User: What chemical problem does this site on a cytochrome c oxidase subunit pose for a 94-residue minibinder?

Target sequence: METQAQIELRKKVWAPPFDARFPNQNQTRNCWQNYVDYYRCQKLKGEDYAPCEYFKKVFTQLCPGFWVEQWDDQRANGAFAGKI

Starting binder: SRMREWILSVLDYIIEQFERTGNERGVRYAREMKSLLETVKGDEVEKWERIFELLMKITDALLEQAESEGQREFVKFMASNLGNNLFEVMVNDN

Modelled complex:
Amino acid sequence: METQAQIELRKKVWAPPFDARFPNQNQTRNCWQNYVDYYRCQKLKGEDYAPCEYFKKVFTQLCPGFWVEQWDDQRANGAFAGKI
Amino acid sequence: SRMREWILSVLDYIIEQFERTGNERGVRYAREMKSLLETVKGDEVEKWERIFELLMKITDALLEQAESEGQREFVKFMASNLGNNLFEVMVNDN
Repeated sequence: METQAQIELRKKVWAPPFDARFPNQNQTRNCWQNYVDYYRCQKLKGEDYAPCEYFKKVFTQLCPGFWVEQWDDQRANGAFAGKI
Repeated sequence: SRMREWILSVLDYIIEQFERTGNERGVRYAREMKSLLETVKGDEVEKWERIFELLMKITDALLEQAESEGQREFVKFMASNLGNNLFEVMVNDN
């Protein structure tokens, strides 16, 4: 059961609209955002900036491997949709 | 900044959860992160390294005390959003 504090926190968390066909939709959004933020972090702070590695750890745990492979290929070919 | 205020309020919630369960290490981690975040500037690499390290330690502690898959999913969701919001603070609030 959620407490009042958990309810208030959920109101402030940015997430896409809930869709019952995909009950883990927030994890998909978080997967995408952490992938993008890893590469944004590296671009903005440098590839040796250790705090960026947090985002890689998260997206590695949240994202299906084949999504990451596709996004890696898209970045290499200039076709990646995310803003980095 | 609204993002910084949101993060601080989430840390207060997390401290309360650790206090209710008697997790003194969790309380220390969350309080240290709160203290660092109140003063950190975007160019303070060592403080930001510690902040993200503390986020991982806090997340692991919350996952350890979670009693269901739903609670673990909520913890992962919250931690990911904290991380993303901390990143925005790091790059935007110097």

Advisor: Its helices and loops mix greasy and aromatic side chains with charged and polar ones. A binder has to cover the former without burying the latter unpartnered. All structures and binding effects here are inferred by computation, not observed. The starting binder has no reliably modelled pose.

User: Take the binder edits V45->Q in helix 3 and F87->L in helix 4. Is this mutant predicted to bind tighter or looser?

Advisor: Much tighter, and it becomes the working design. A credible pose appears, with binder Q45 against target Y49 and P51, and binder L87 against target D37, R40, C41 and F55. Leucine may fit where a rigid ring cannot, but the edits arrive together, so neither can take the credit.

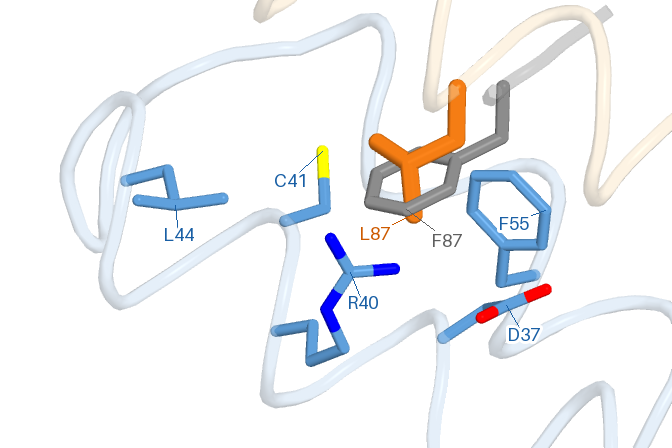
F87->L with target D37, R40, C41, L44 and F55, showing the old side chain in gray, the new in orange and the target in blue. Here and below, any dashes link polar atoms that lie close in one sampled model; the text counts only contacts that most of the models share.

User: In what direction, if any, would Y13->L in helix 1 move predicted binding?

Advisor: Upward, and the edit is kept. The tyrosine lies against target L9 and K12, while leucine keeps both and adds E8. A compact aliphatic group probably nests better between the target's leucine and the carbon stems of its charged neighbors.

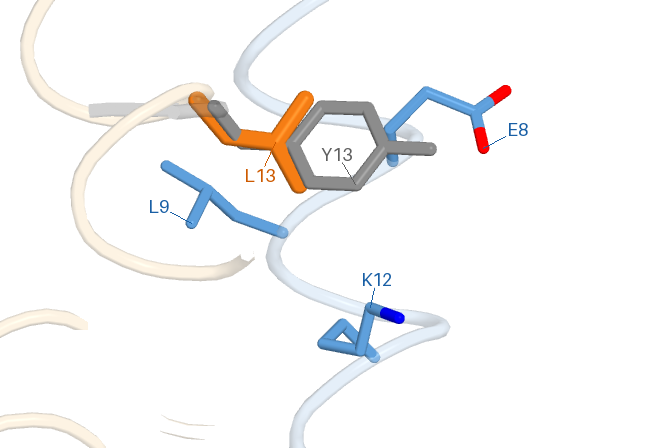
Y13->L beside target E8, L9 and K12.

User: With W48->L in helix 3, would the binder be expected to lose grip?

Advisor: Yes, severely, so W48 stays. Both side chains touch target P51, so the partner alone doesn't explain the loss. A broad aromatic face may cover the proline ring better, or tryptophan may support the binder's own fold.

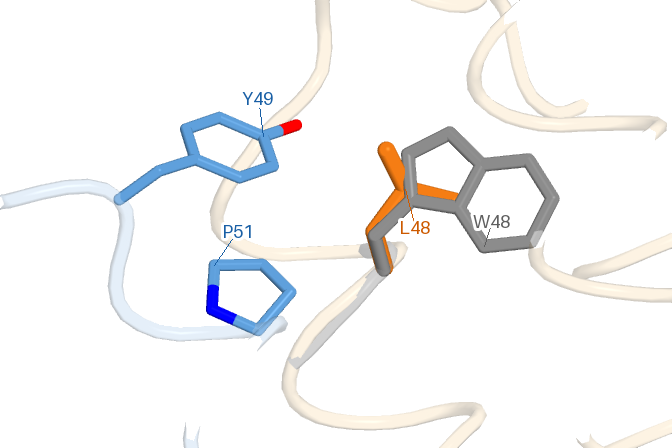
W48->L near target Y49 and P51.

User: After F52->I, also in helix 3, does modelled binding go down?

Advisor: Yes, sharply, and the edit is dropped. Phenylalanine sits against target P51, Y54 and F55, whereas the isoleucine mutant has no dependable pose. This cluster of rings seems to need more than hydrophobicity, perhaps the reach and flat shape of another ring.

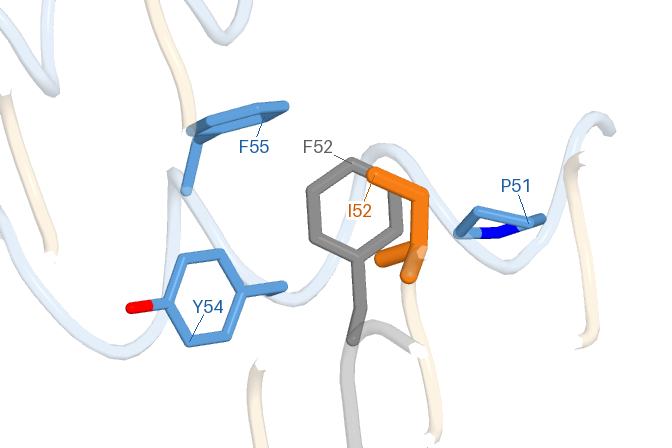
F52->I with target P51, Y54 and F55.

User: Is M90->W, in helix 4, predicted to be tighter or looser than the working design?

Advisor: Far looser, so methionine remains. It rests on target Y49, and with tryptophan the complex can no longer be placed with confidence. The bulky, rigid indole may not fit where a flexible chain does.

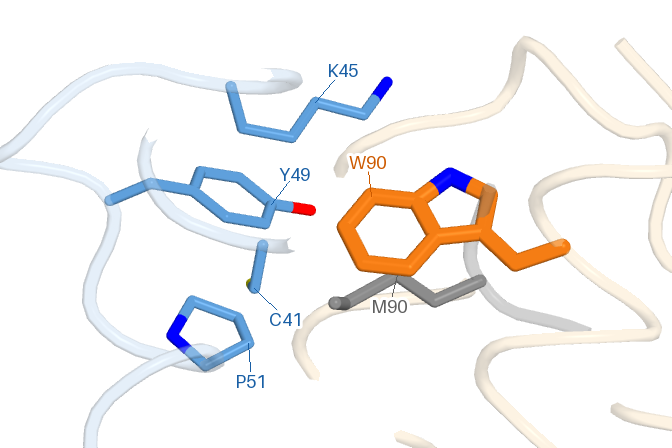
M90->W near target C41, K45, Y49 and P51.

User: Which way, if any, would E49->I in helix 3 shift computed binding?

Advisor: Upward, and it joins the working design. Both residues touch target A50 and P51, whose nonpolar side chains offer a carboxylate nothing, so isoleucine plausibly avoids the cost of burying a charge. Elsewhere, binder N81 gains a hydrogen bond to target R29, and binder M90 reaches target P51.

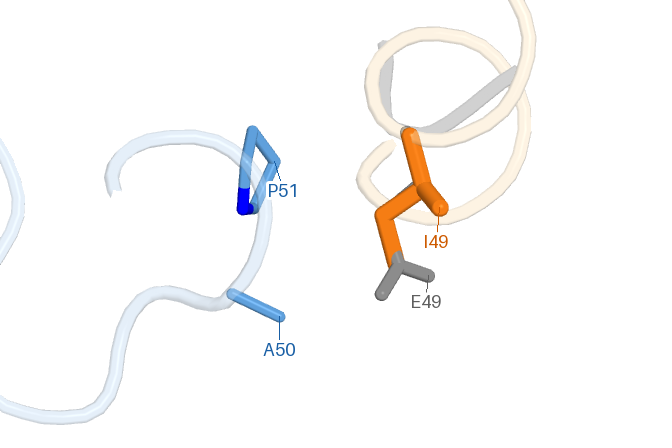
E49->I beside target A50 and P51.

User: Would G70->R in helix 4 loosen the predicted grip?

Advisor: No, it stays about the same, and glycine is retained. Glycine only grazes target F18. Arginine lies against that ring but brings its positive charge near target R10, so packing and repulsion may cancel. Binder E73 also trades contact with target P23 for hydrogen bonds to target N26.

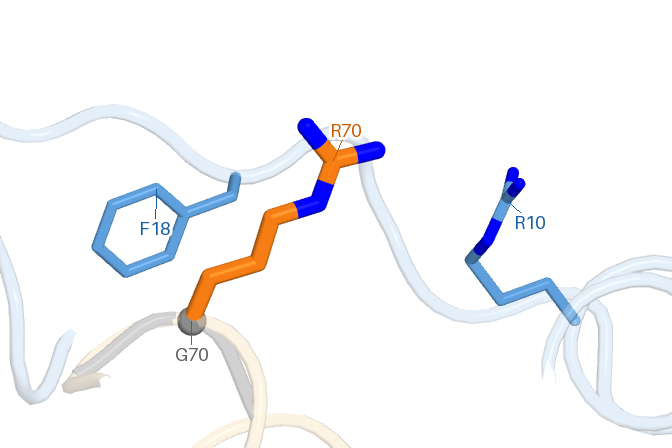
G70->R with target R10 and F18.

User: Does modelled binding fall after M90->L in helix 4?

Advisor: No, it stays roughly level, and the working design is unchanged. Methionine touches target Y49 and P51, while leucine touches target K45 and Y49. An aliphatic chain of similar size apparently serves about as well.

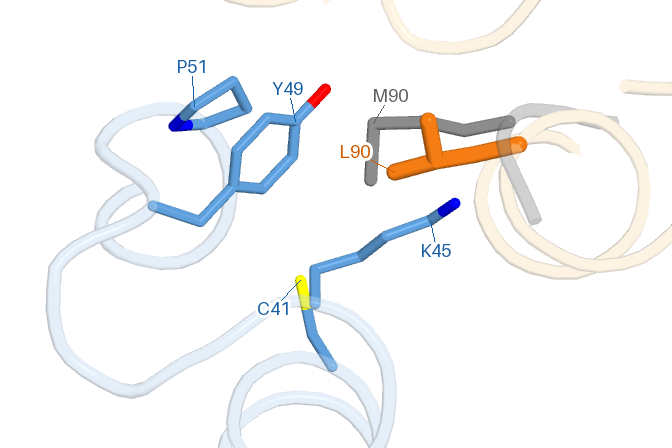
M90->L near target C41, K45, Y49 and P51.

User: With I14->T in helix 1 and E73->R in helix 4, is the prediction tighter or looser?

Advisor: Looser, so neither is kept. Binder I14 presses on target L9, which the smaller, polar threonine hardly reaches. Binder E73 lies against target F18, P23 and N24, while arginine only brushes F18. Other contacts with target A15, F18 and N26 also go. Both sites lose packing, and the blame cannot be divided.

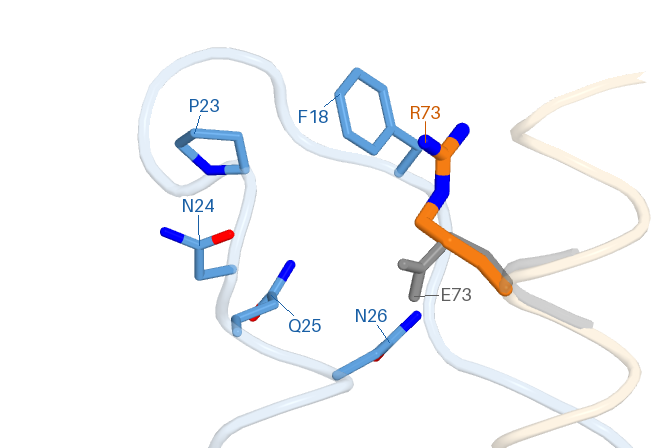
E73->R with target F18, P23, N24, Q25 and N26.

User: In what direction would E16->D in helix 1 move expected binding?

Advisor: Essentially none, and E16 stays. Either acid touches target A5, so the shorter chain preserves both charge and contact. A new hydrogen bond from binder E73 to target N26 accompanies the loss of binder M78's contact with target L9.

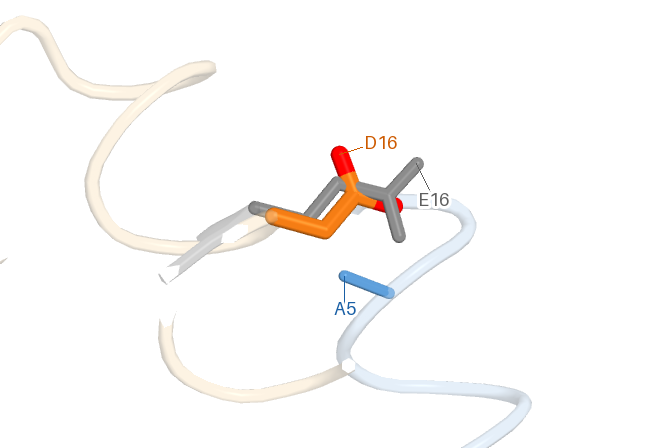
E16->D beside target A5.

User: Would the binder be predicted to lose grip with F77->Y in helix 4?

Advisor: No, its grip is much the same, and the edit is not adopted. Both rings lie among target V13, A15, P16, N26 and R29. The hydroxyl seems to be accommodated without forming a hydrogen bond of its own to the target.

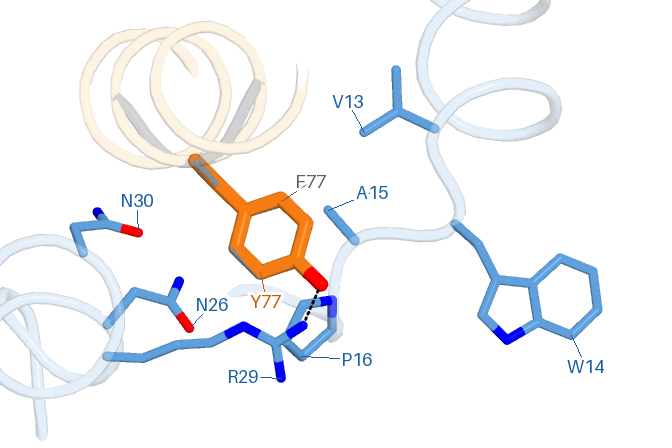
F77->Y among target V13, A15, P16, N26 and R29.

User: After V10->Y in helix 1, does computed binding go down?

Advisor: Yes, so valine stays. It scarcely meets target L9 and K12, whereas tyrosine contacts both, adds V13 and hydrogen-bonds to the L9 backbone. However, binder W6 loses its hydrogen bond to the target K12 backbone, and binder I14 and R20 leave target L9 and T3. The ring may displace the helix, costing more than it gains.

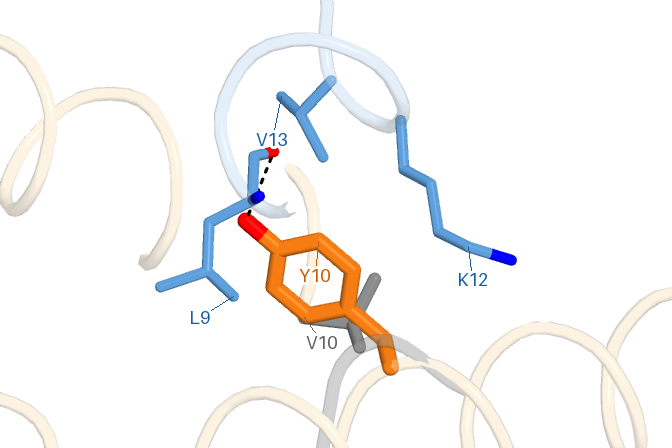
V10->Y with target L9, K12 and V13.

User: Is the M90->F mutant, in helix 4, a tighter or looser binder in the model?

Advisor: Much looser, and it is set aside. Phenylalanine swaps methionine's target P51 contact for K45 and keeps Y49, just as leucine does harmlessly. Here, though, binder E73, F74 and V91 also lose target P23, A15 and K45, respectively. Together with the tryptophan result, this suggests that a rigid ring here disturbs the wider fit.

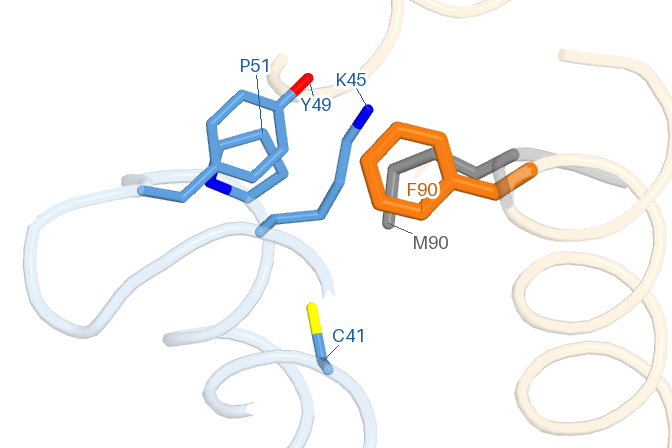
M90->F near target C41, K45, Y49 and P51.

User: Which way would F52->L in helix 3, together with G83->R in helix 4, move predicted binding?

Advisor: Downward, and both are discarded. Leucine keeps target P51 and Y54 but loses F55. Arginine, replacing a glycine that just skims target Y54 and F55, reaches F55 and V58 and hydrogen-bonds to target N34. Meanwhile, binder S80 and N81 lose their bonds to target N34 and R29. Removing the ring is a plausible cause, given F52->I, but arginine may contribute.

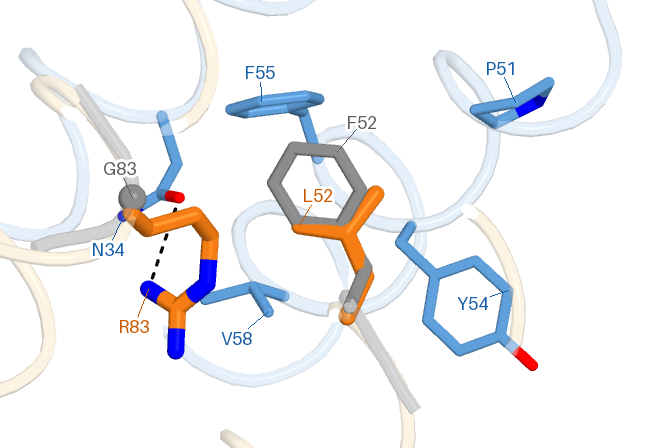
F52->L and G83->R with target N34, P51, Y54, F55 and V58.

User: Would Q45->L in helix 3, with N81->R in helix 4, be expected to weaken the grip?

Advisor: Yes, so the working design stands. Leucine touches target Y49 and P51, as glutamine does. Arginine replaces asparagine's hydrogen bond to target R29 with one to the target V13 backbone, and helix 4 loses contacts with target A15 and F18. A long cation near R29 could be unwelcome, though neither edit is isolated.

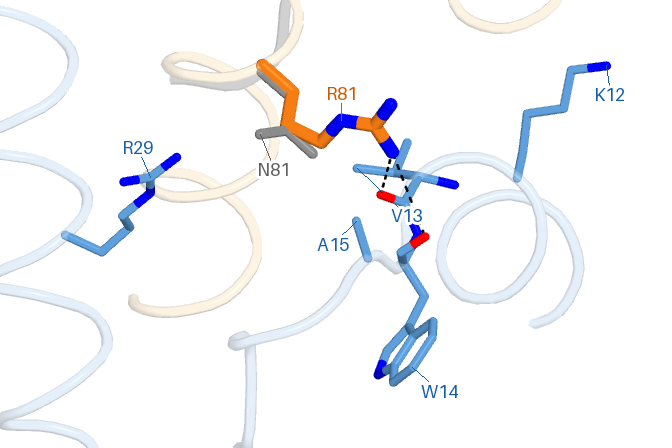
N81->R with target K12, V13, W14, A15 and R29.

User: After M56->V in helix 3 and E73->H in helix 4, does modelled binding drop?

Advisor: No, it holds about level, and neither is carried forward. The shorter valine keeps target Y54 but loses K57. Histidine keeps target F18, exchanges P23 and N24 for N26, and hydrogen-bonds to the target P16 backbone. Neighboring contacts rearrange too, so gains may be masking losses.

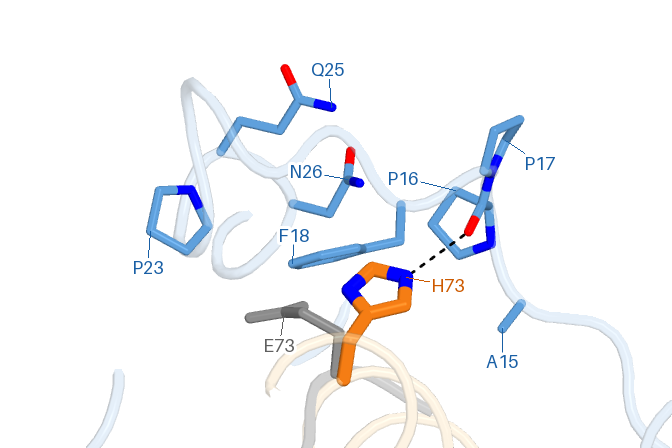
E73->H with target P16, F18, P23 and N26.

User: Is V10->M in helix 1 predicted to be tighter or looser?

Advisor: Neither, as it roughly matches the working design, which keeps valine. Methionine turns glancing contact with target L9 and K12 into packing on both and on V13. Its flexibility may spare the neighbors that tyrosine disturbs, but the added contact brings no clear benefit.

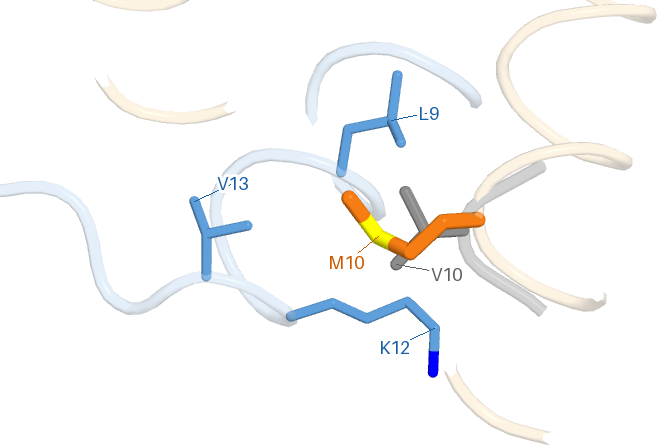
V10->M with target L9, K12 and V13.

User: In what direction would L87->A in helix 4 move computed binding?

Advisor: Steeply downward, so leucine is retained. It spans target D37, C41 and F55, while alanine reaches only F55, probably leaving a gap. Binder S80 also switches its hydrogen bond from target N34 to Q33, and binder L55 and E73 lose target Y54 and P23.

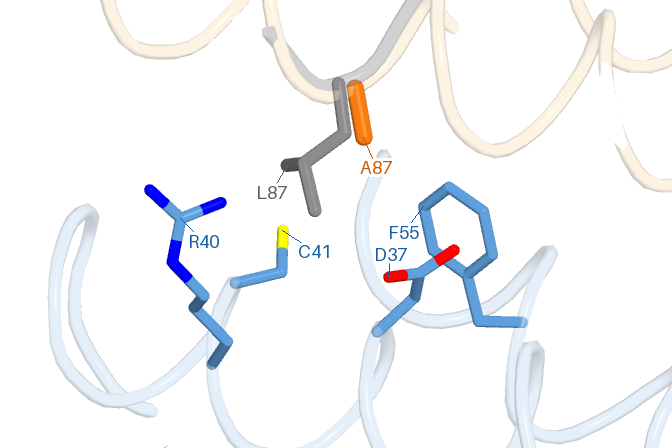
L87->A with target D37, R40, C41 and F55.

User: Which design comes out best overall?

Advisor: The one carrying Y13->L, V45->Q, E49->I and F87->L. It has a confidently modelled interface and is predicted to bind far better than the start.

Final binder: SRMREWILSVLDLIIEQFERTGNERGVRYAREMKSLLETVKGDEQEKWIRIFELLMKITDALLEQAESEGQREFVKFMASNLGNNLLEVMVNDN

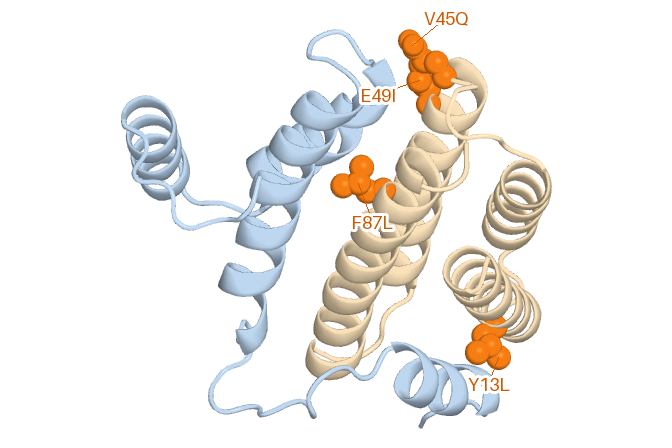
The whole final complex, with the target pale blue, the binder pale orange and side chains that differ from the start as orange spheres.

User: What does this target want from a binder?

Advisor: The predictions favor closely fitted nonpolar packing around target A50, P51, Y54 and F55: aromatic rings at binder positions 48 and 52, and isoleucine over glutamate at 49. Binder position 87 needs leucine's reach toward target D37, C41 and F55, while 90 suits methionine or leucine. Against the target's first helix, leucine is preferred to tyrosine at binder position 13, and either phenylalanine or tyrosine serves at 77, by target V13, A15 and P16.

The model also pairs binder S80, N81 and N84 with target N34, R29 and D37 through hydrogen bonds, and binder E88 with target R40 through a salt bridge, though none is tested alone.

The predictions argue against shrinking binder residues 48, 52 or 87, and against aromatic rings at 90 or tyrosine at 10. Extra contact appears to be worth little when it unsettles the surrounding fit.